Interviewer: The target is a DUF4160 domain-containing protein from a cyanobacterium, and the binder is an antibody Fv.

Target sequence: MKVLEDLKKNLFVYIYTNDHIPCHVHVFKGRKNDTNQKEVKINIGSEEERPSVVVANPNMKNKDIIDALKLVAANQEMLLRKWQEIHGIQELGD

Starting design, heavy chain (H:) and light chain (L:), each numbered sequentially: VH: EVQLVESGGGLVQPGGSLRLSCAASGFTISDYDMNWVRQAPGKGLEWVGFIDSDEDDTTTEYSTSVKGRFTISRDNSKNTLYLQMNSLRAEDTAVYYCARAGNYFSLDFWGQGTLVTVSS VL: DIQMTQSPSSLSASVGDRVTITCRASSSVSRVHWYQQKPGKAPKLLIYDASSLQSGVPSRFSGSGSGTDYTLTISSLQPEDFATYYCQQSSSLQLTFGQGTKLEIK

Predicted starting complex, target first:
């Protein structure tokens, strides 16, 4: 599920429904439909821990990774909340 | 041949300011993320900060020990990296290295260092 | 910030020995690099991204690890390997070095 984007940097942030702890996001440079996609997987961190790279595809440049880490850091609280909404306790009304 | 040469080190009093230079040759400095790393006498390496290669939307990052006091910049026409150090403290005494970032942000080339001594 | 803790702080070994130096991160990291520094010289990159050998570095140096635990191995120690070794993480934008391991050759 796309949860955040930065159109000026051409970055797109996803949280997948099948992902597990630690809480992380997948950040793409450009569109997700390319088989040679520029992707970095980033641990979101916490209030006391900055975001960090889990793995990056070899074609993702240092600048794109820096921008991805900054984007995640600036939105850390929101991304953690979204991650819990997607993977945490679900209360289905009715 | 890749070379990095630091200069501008010296003796300065606490609260003073100093600007370090790092002249690059054998590569274009604006193509690489550039770092400053320091080493207090007899101690280990401590990362100081970096400036990325993006000329349009430049990112700088600083260690918590220097943030707000130190500023990294570059002059691409002189192929030179700078470190402006303000409000210097005794714990800033160190050899200061400039270093080029390569694959995975590893520091693949280093200068010889320049000594900064902060003492009354 | 992610703290990198090296072990041992120092060691002595003989030429031909297999030497292993460890680096433990305070939280999970993925991008760990190893540097060699000889007295009075600048550091030199040996291993990047845990296990990739830097160009021009002898094949007796190798790296491994994941998560919080990383190792640098010298398979057959040579006299020129007398130095201090540092690990460093670049998984976060706050880069941090280990405190160093001093290797002395008997």
């Amino acid at each position: 599920m796309k949860v955040l984007e930065d159109l000026k940097k051409n970055l797109f942030v996803y949280i997948y429904t099948n992902d597990h702890i630690p809480c992380h996001v997948h950040v793409f440079k450009g569109r997700k439909n390319d088989t040679n996609q520029k992707e970095v997987k980033i641990n979101i961190g916490s209030e006391e821990e900055r975001p960090s790279v889990v793995v990056a595809n070899p074609n993702m440049k240092n600048k794109d990774i820096i921008d991805a880490l900054k984007l995640v850091a600036a939105n850390q609280e929101m991304l953690l909340r979204k991650w819990q909404e997607i993977h945490g306790i679900q209360e289905l009304g009715d | 041949e890749v070379q990095l040469v630091e200069s501008g080190g010296g003796l300065v009093q606490p609260g003073g300011s100093l600007r370090l230079s790092c002249a690059a040759s054998g590569f274009t400095i604006s193509d690489y993320d550039m770092n400053w790393v320091r080493q207090a006498p007899g101690k280990g390496l401590e990362w100081v900060g970096f400036i990325d290669s993006d000329e349009d939307d430049t990112t700088t990052e600083y260690s918590t020990s220097v943030k707000g006091r130190f500023t990294i910049s570059r002059d691409n026409s002189k192929n030179t990296l700078y470190l402006q150090m303000n409000s210097l403290r005794a714990e800033d005494t160190a050899v200061y290295y400039c270093a080029r970032a390569g694959n995975y942000f590893s520091l693949d080339f280093w200068g010889q260092g320049t000594l900064v001594t902060v003492s009354s | 910030d992610i703290q990198m803790t090296q072990s041992p702080s120092s060691l002595s070994a003989s030429v031909g020995d297999r030497v292993t130096i460890t680096c433990r991160a305070s939280s999970s990291v993925s991008r760990v690099h190893w540097y060699q520094q000889k007295p009075g010289k600048a550091p030199k990159l040996l291993i990047y991204d845990a296990s990739s050998l830097q160009s021009g570095v002898p094949s007796r140096f190798s790296g491994s690890g994941s998560g919080t635990d990383y190792t640098l191995t010298i398979s057959s120690l040579q006299p020129e390997d007398f130095a201090t070794y540092y690990c460093q993480q670049s998984s976060s934008l706050q880069l941090t070095f280990g405190q160093g391991t001093k290797l002395e050759i008997k």

Structures and binding changes alike are computed, the latter judged by how confident a prediction model is in the interface; nothing here is measured in a lab. The first step is L:Arg31→Ile. What does the arginine do?

Designer: L:Arg31 sits in CDR-L1 and packs on target Val53. Replacing it is predicted to stabilize the complex, so L:Ile31 enters the working design. The isoleucine still packs on Val53, and the backbone of H:Tyr104 gains a hydrogen bond to target Asn62. A likely reason is that an uncharged, greasy side chain suits a valine better than a charged one does.

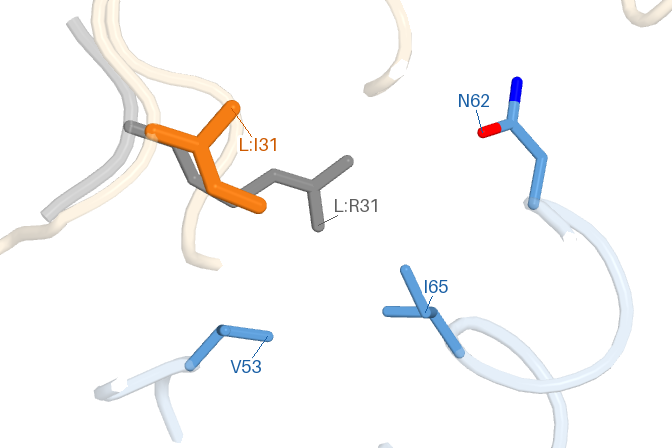
L:Arg31→Ile, with the old side chain gray, the new one orange and target Val53, Asn62 and Ile65 blue. Throughout, dashed lines are the polar contacts of just the one model drawn; the discussion ignores those that don't recur across predictions.

Interviewer: Next, H:Thr59→Ser + H:Asn103→Pro.

Designer: H:Thr59, in CDR-H2, packs on target Ile66 and Lys70 and hydrogen-bonds to Lys70. H:Asn103, in CDR-H3, only grazes Asn62. Together the substitutions are predicted to stabilize the complex, and both are kept. H:Ser59 holds the hydrogen bond but loses the packing, while H:Pro103 still just grazes Asn62. Nearby, the H:Thr60 backbone now hydrogen-bonds to Lys70 and H:Glu61 packs on it. Those extra lysine contacts may explain the gain, but the pair can't be untangled.

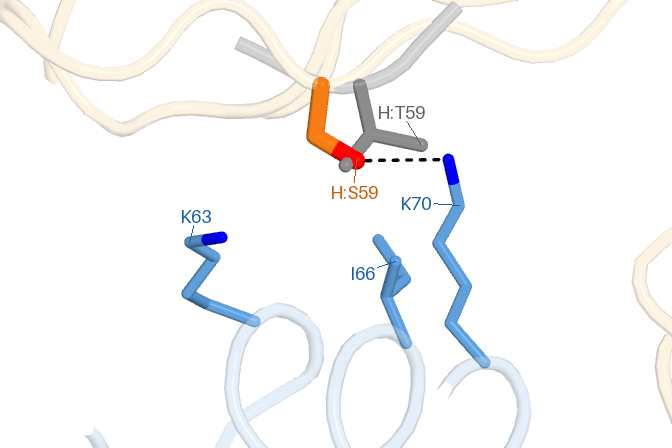
H:Thr59→Ser beside target Lys63, Ile66 and Lys70.

Interviewer: Then three at once: H:Asp33→Ile + H:Phe105→Asn + L:Ser30→Arg.

Designer: In CDR-H1, H:Asp33 hydrogen-bonds to target Asn62. H:Phe105, in CDR-H3, packs on Asn62, Ile65 and Ile66. L:Ser30, in CDR-L1, packs on Val54 and hydrogen-bonds to the backbone of Val53 and Val54. The trio is predicted to destabilize the complex severely and is dropped. H:Ile33 finds Ile66 but gives up the Asn62 bond, H:Asn105 keeps only a backbone hydrogen bond to Asn62, and L:Arg30 packs on Val54 without the serine's hydrogen bonds. Losing the aromatic packing probably hurts, though no single substitution can be blamed.

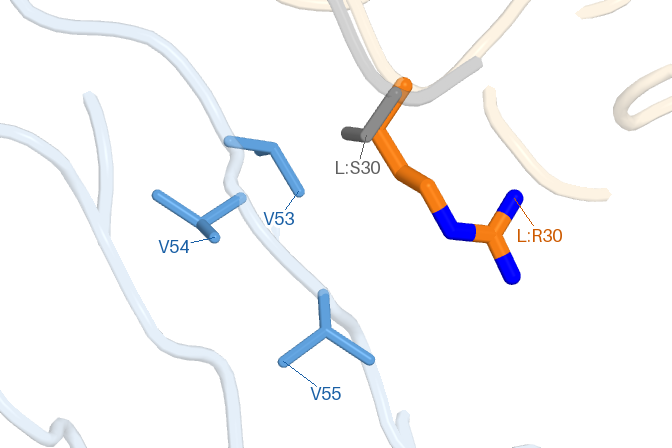
L:Ser30→Arg near target Val53, Val54 and Val55.

Interviewer: What about a single substitution in CDR-H3, H:Gly102→Arg?

Designer: H:Gly102 touches the target through its backbone, which hydrogen-bonds to Asn62. Arginine here is predicted to destabilize the complex, so glycine stays. Yet the same backbone hydrogen bond survives, and no other contact change is seen. The contacts don't explain the loss.

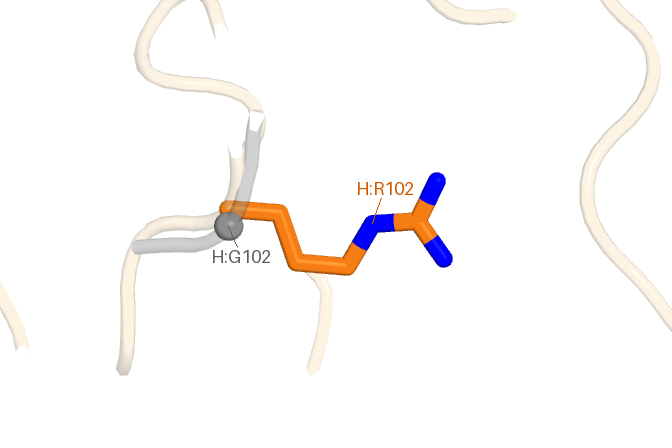
H:Gly102→Arg, with no target residue close enough to be drawn.

Interviewer: Now the light chain again, with L:Gln94→Pro.

Designer: L:Gln94 lies in CDR-L3 and packs on target Arg50. The change to proline is predicted to destabilize the complex by a wide margin, and the working design keeps its glutamine. Proline still packs on Arg50, and the L:Ser92 side chain even gains a hydrogen bond to the backbone of Pro51. But L:Leu93 loses Leu69, H:Asp33 loses Asn62 and the H:Thr60 backbone loses Lys70. Proline is rigid, so it may be reshaping the loop around it.

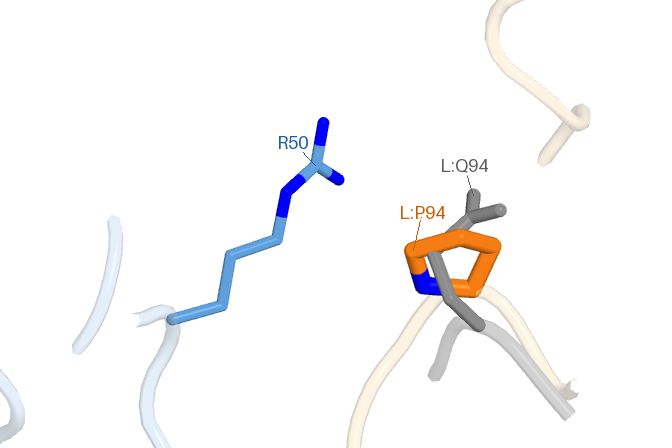
L:Gln94→Pro next to target Arg50.

Interviewer: The following step pairs H:Ser59→Ile + H:Phe105→Thr.

Designer: H:Ser59 supplies a hydrogen bond to Lys70, and H:Phe105 packs on Asn62, Ile65 and Ile66. With both replaced, the complex is predicted to be strongly destabilized, and neither is kept. The model finds no placement it trusts, so there are no new contacts to read. Isoleucine's side chain can't hydrogen-bond and threonine is far smaller than phenylalanine; either could matter, and the step doesn't separate them.

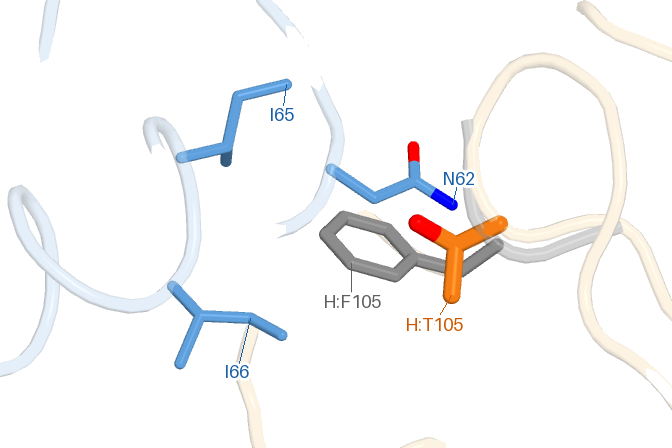
H:Phe105→Thr, laid onto the earlier design's pose, with target Asn62, Ile65 and Ile66.

Interviewer: L:Leu93→Tyr comes alone. What is the leucine doing?

Designer: It reaches from CDR-L3 to pack on Ile66, Leu69 and Lys70. Tyrosine is predicted to destabilize the complex heavily, so leucine remains. The new ring packs on Leu69 and Lys70 but misses Ile66. H:Glu55 picks up a salt bridge with target Lys61, while the H:Thr60 backbone bond to Lys70 goes. Tyrosine is perhaps too big, or too polar, for a place that leucine fills well.

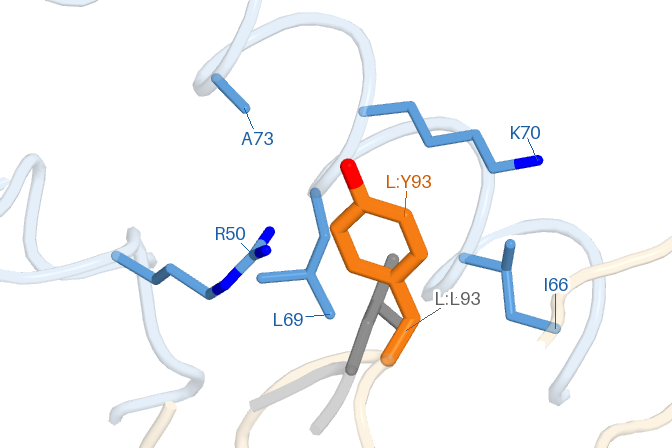
L:Leu93→Tyr with target Arg50, Ile66, Leu69, Lys70 and Ala73.

Interviewer: And H:Phe50→Lys + H:Ser59→Thr + H:Phe105→Arg?

Designer: H:Phe50, in CDR-H2, packs on Ile66. H:Ser59 has its Lys70 hydrogen bond, and H:Phe105 its packing on Asn62, Ile65 and Ile66. This combination is predicted to be deeply destabilizing and is rejected. Again the model settles on no reliable arrangement. Two aromatic rings become positive charges on a surface that already carries Lys63 and Lys70, which is a plausible cause. Threonine at H:59 looks the least suspect, since the starting design has it, but the step can't clear it.

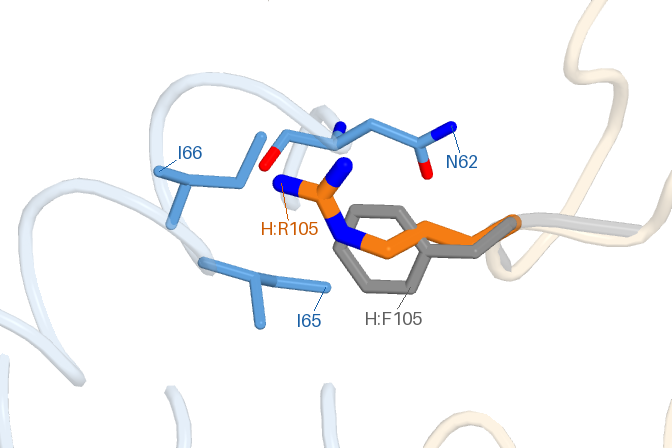
H:Phe105→Arg, laid onto the earlier design's pose, with target Asn62, Ile65 and Ile66.

Interviewer: Next come H:Ala101→Val + H:Gly102→Gln + L:Ser30→Leu.

Designer: H:Ala101 has only a marginal contact with Asn62, H:Gly102 offers its backbone hydrogen bond to the same residue, and L:Ser30 works on Val53 and Val54 as before. The set is predicted to destabilize the complex greatly, and the working design is unchanged. H:Val101 adds nothing, and H:Gln102 loses the hydrogen bond. L:Leu30 moves to new neighbors, packing on Arg50, Leu69, Lys70 and Ala73, while H:Phe105 loses Ile65 and L:Gln94 loses Arg50. The bulkier side chains may be pushing the binder out of its old position, though which one does so is unclear.

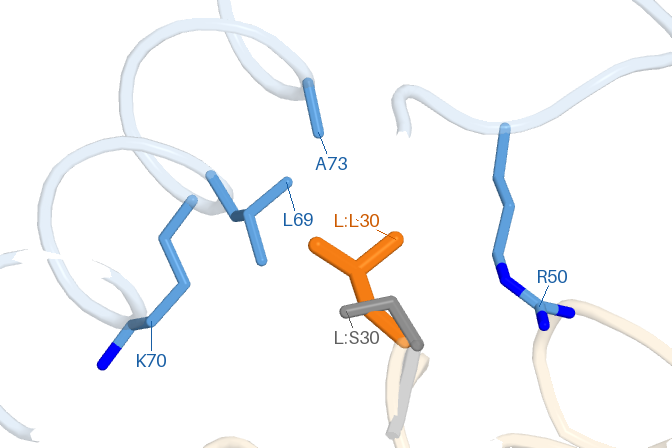
L:Ser30→Leu, the old binder laid onto the new pose, with target Arg50, Leu69, Lys70 and Ala73.

Interviewer: H:Gly102→Leu + L:Gln94→Pro revisits two positions.

Designer: The glycine still gives its backbone bond to Asn62, and the glutamine its packing on Arg50. The pair is predicted to destabilize the complex, though less drastically than proline alone at L:94, and it is set aside. Both of those contacts persist. H:Tyr104 now packs on Ile65, but H:Phe105 no longer does, and the H:Thr60 backbone bond to Lys70 disappears. Why leucine's company should soften the proline's cost isn't visible in the contacts.

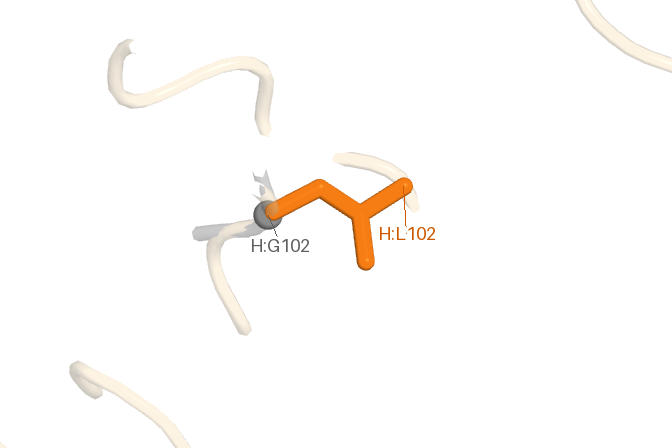
H:Gly102→Leu, with no target residue close enough to be drawn.

Interviewer: Does L:Ser30→Ile, on its own, tell us more about that position?

Designer: It does, because the serine's packing on Val54 and its hydrogen bonds to the backbone of Val53 and Val54 are tested without other substitutions. Isoleucine is predicted to destabilize the complex strongly, so serine stays. The packing on Val54 remains, but the hydrogen bonds vanish. L:Asp1 also loses a salt bridge with Arg50, while H:Glu61 gains one. The spot may have little room for a bulky side chain, especially one that can't hydrogen-bond.

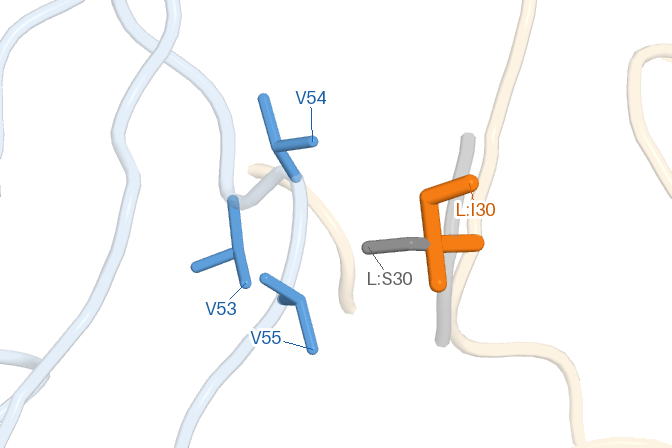
L:Ser30→Ile near target Val53, Val54 and Val55.

Interviewer: L:Leu93→Phe tries a ring without tyrosine's hydroxyl.

Designer: The leucine it replaces packs on Ile66, Leu69 and Lys70. Phenylalanine, too, is predicted to be strongly destabilizing, and the leucine is retained. The ring meets Leu69 and Lys70 but not Ile66, just as tyrosine does, and L:Asp1 loses its salt bridge with Arg50. Since removing the hydroxyl doesn't rescue the position, size or ring shape seems the likelier problem.

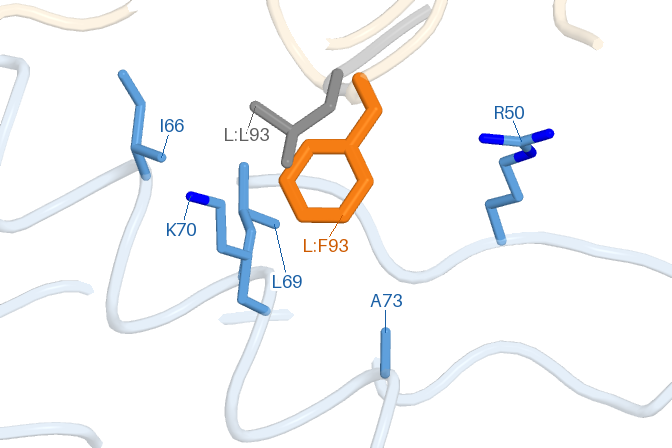
L:Leu93→Phe with target Arg50, Ile66, Leu69, Lys70 and Ala73.

Interviewer: Now H:Pro103→Gln + H:Tyr104→Asn + L:Gln94→Pro.

Designer: H:Pro103 just brushes Asn62, H:Tyr104 hydrogen-bonds to Asn62 through its backbone, and L:Gln94 packs on Arg50. The three are predicted to destabilize the complex by a large amount and go no further. H:Gln103 still just brushes Asn62, H:Asn104 keeps the backbone bond, and L:Pro94 keeps Arg50. L:Leu93, however, loses Leu69 and Lys70. Proline at L:94 is already costly alone, so this step says little about the two heavy-chain substitutions.

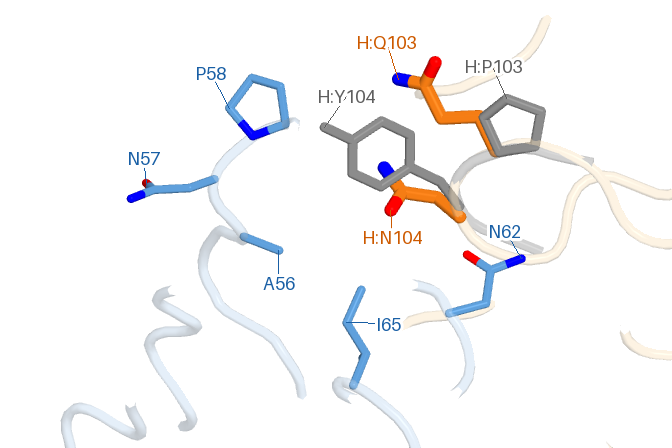
H:Pro103→Gln + H:Tyr104→Asn with target Ala56, Asn57, Pro58, Asn62 and Ile65.

Interviewer: What happens with H:Phe50→Asn + H:Asp57→Arg + L:Leu93→Met?

Designer: H:Phe50 packs on Ile66, H:Asp57 forms a salt bridge with target Lys9 from CDR-H2, and L:Leu93 covers Ile66, Leu69 and Lys70. Replacing all three is predicted to destabilize the complex severely, and the originals stay. No dependable placement emerges. Arginine facing Lys9 would turn attraction into repulsion, a reasonable suspect, but the other two changes are just as exposed to blame.

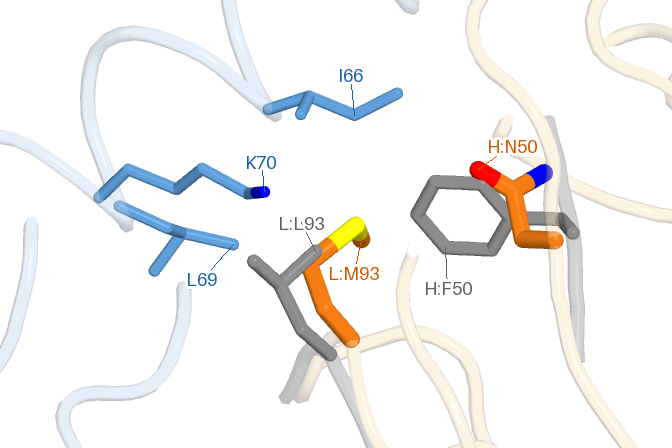
H:Phe50→Asn and L:Leu93→Met, laid onto the earlier design's pose, with target Ile66, Leu69 and Lys70.

Interviewer: H:Ser53→Tyr + H:Gly102→Pro + H:Phe105→Leu is next.

Designer: H:Ser53, in CDR-H2, hardly meets Lys63; H:Gly102 and H:Phe105 have their usual contacts around Asn62, Ile65 and Ile66. The prediction is a strongly destabilized complex, and all three are discarded. H:Tyr53 does pack on Lys63, and H:Pro102 keeps the backbone hydrogen bond. H:Leu105 holds Asn62 and Ile66 but loses Ile65. Leucine is smaller than phenylalanine and lacks its ring, which may leave that patch less well covered; the other two could contribute.

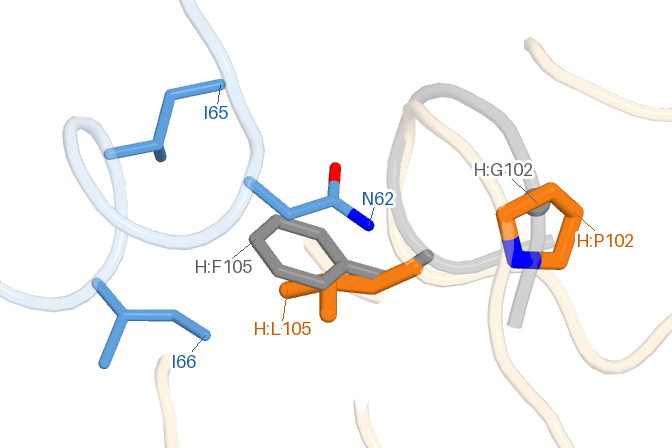
H:Gly102→Pro + H:Phe105→Leu with target Asn62, Ile65 and Ile66.

Interviewer: And H:Ser59→Asn + H:Ala101→Leu + L:Ser91→Ile?

Designer: H:Ser59 hydrogen-bonds to Lys70, H:Ala101 makes slight contact with Asn62, and L:Ser91, in CDR-L3, shares a backbone-to-backbone hydrogen bond with Val53. Together the replacements are predicted to be highly destabilizing, and none is carried forward. The model commits to no clear pose. All three side chains grow, so crowding is possible, but there are no contacts to confirm it.

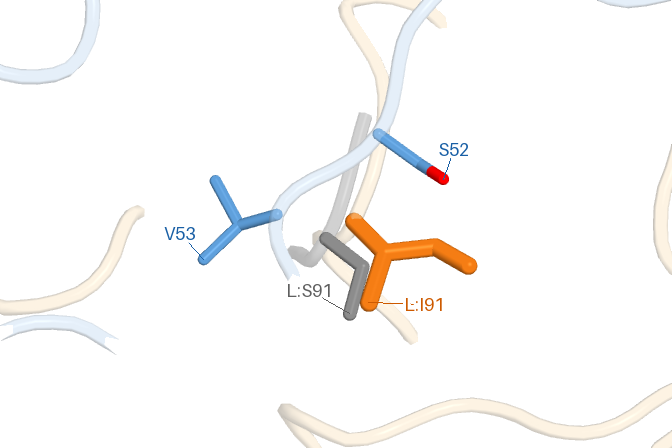
L:Ser91→Ile near target Ser52 and Val53.

Interviewer: The next step is H:Ser59→Thr + H:Pro103→Gln + L:Ser30→Gly.

Designer: The old residues bring a Lys70 hydrogen bond, a faint touch on Asn62, and the L:Ser30 contacts with Val53 and Val54. This set is predicted to stabilize the complex, and all three join the working design. H:Thr59 packs on Ile66 and Lys70 while keeping the hydrogen bond. The H:Gln103 side chain hydrogen-bonds to the backbone of Pro58, and L:Gly30 forms a backbone-to-backbone hydrogen bond with Val53. H:Tyr104 now packs on Ala56, and the L:Ser91 side chain hydrogen-bonds to Val53's backbone. H:Thr60 and H:Glu61 lose their Lys70 contacts, so those aren't essential. Small size at L:30 may let the backbones meet, but the credit is shared.

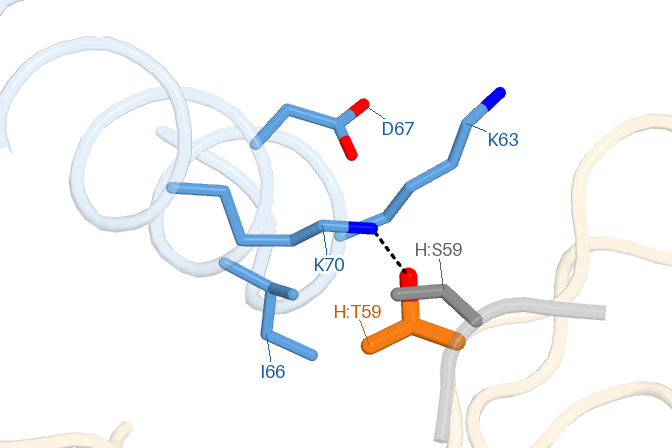
H:Ser59→Thr with target Lys63, Ile66, Asp67 and Lys70.

Interviewer: Then H:Ile29→Phe + L:Gly30→Ser, which puts the serine back.

Designer: H:Ile29, in CDR-H1, has no steady contact with the target, and L:Gly30 has its backbone bond with Val53. The pair is predicted to destabilize the complex, so the working design stands. H:Phe29 still finds no steady contact. L:Ser30 regains its packing on Val54 and its hydrogen bonds to the backbone of Val53 and Val54, but H:Asp33 loses Asn62, H:Tyr104 loses Ala56 and L:Asp1 loses Arg50. Those losses may outweigh the gain, though either substitution could be behind them.

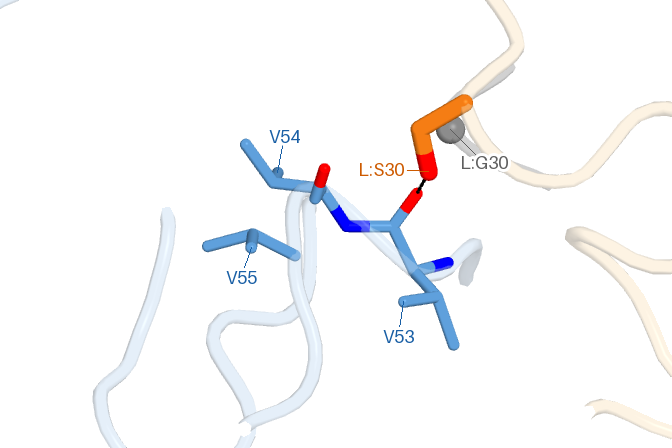
L:Gly30→Ser near target Val53, Val54 and Val55.

Interviewer: So which design comes out on top?

Designer: The one holding L:Ile31, L:Gly30 and H:Gln103, with threonine back at H:59 as in the starting design. Its complex is predicted to be far more stable than the starting one.

Final design: VH: EVQLVESGGGLVQPGGSLRLSCAASGFTISDYDMNWVRQAPGKGLEWVGFIDSDEDDTTTEYSTSVKGRFTISRDNSKNTLYLQMNSLRAEDTAVYYCARAGQYFSLDFWGQGTLVTVSS VL: DIQMTQSPSSLSASVGDRVTITCRASSSVGIVHWYQQKPGKAPKLLIYDASSLQSGVPSRFSGSGSGTDYTLTISSLQPEDFATYYCQQSSSLQLTFGQGTKLEIK

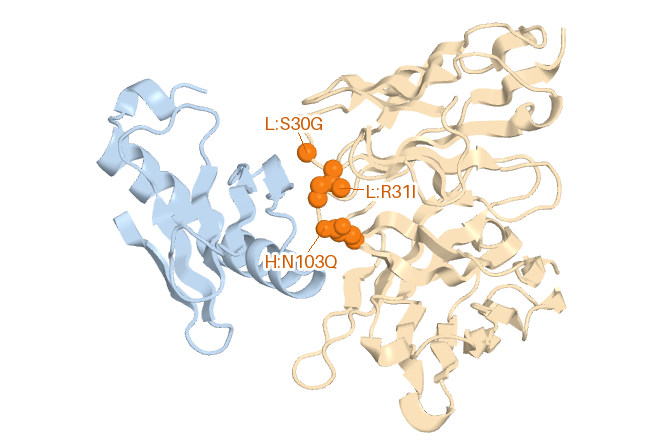
The whole final complex, target pale blue and binder pale orange, with side chains that differ from the start as orange spheres.

Interviewer: What does this target want from a binder?

Designer: The predictions favor greasy side chains over the helix residues Ile65, Ile66 and Leu69. L:Leu93 is the best-tested case: both aromatic replacements fail on their own. H:Phe50 and H:Phe105 look important too, but they change only alongside other residues, so that lesson is softer.

Around the patch, charge and polarity matter. Acidic H:Asp54 and H:Asp57 pair with Lys9 and Lys63, and putting positive charge there looks risky. H:Thr59 combines packing with a hydrogen bond to Lys70, H:Asp33 bonds to Asn62, and H:Gln103 reaches the backbone of Pro58.

Along the strand, the predictions favor a small residue at L:30, where isoleucine fails alone and larger residues fail in combinations, and a hydrophobic one at L:31 against Val53. L:Ser91 is best left alone, on thinner evidence. Keep glycine at H:102, since arginine alone is unfavorable and no combination that replaces the glycine does better than the working design. Avoid proline at L:94, where glutamine packs on Arg50. And don't judge a substitution by its own contacts alone: several fail while keeping theirs.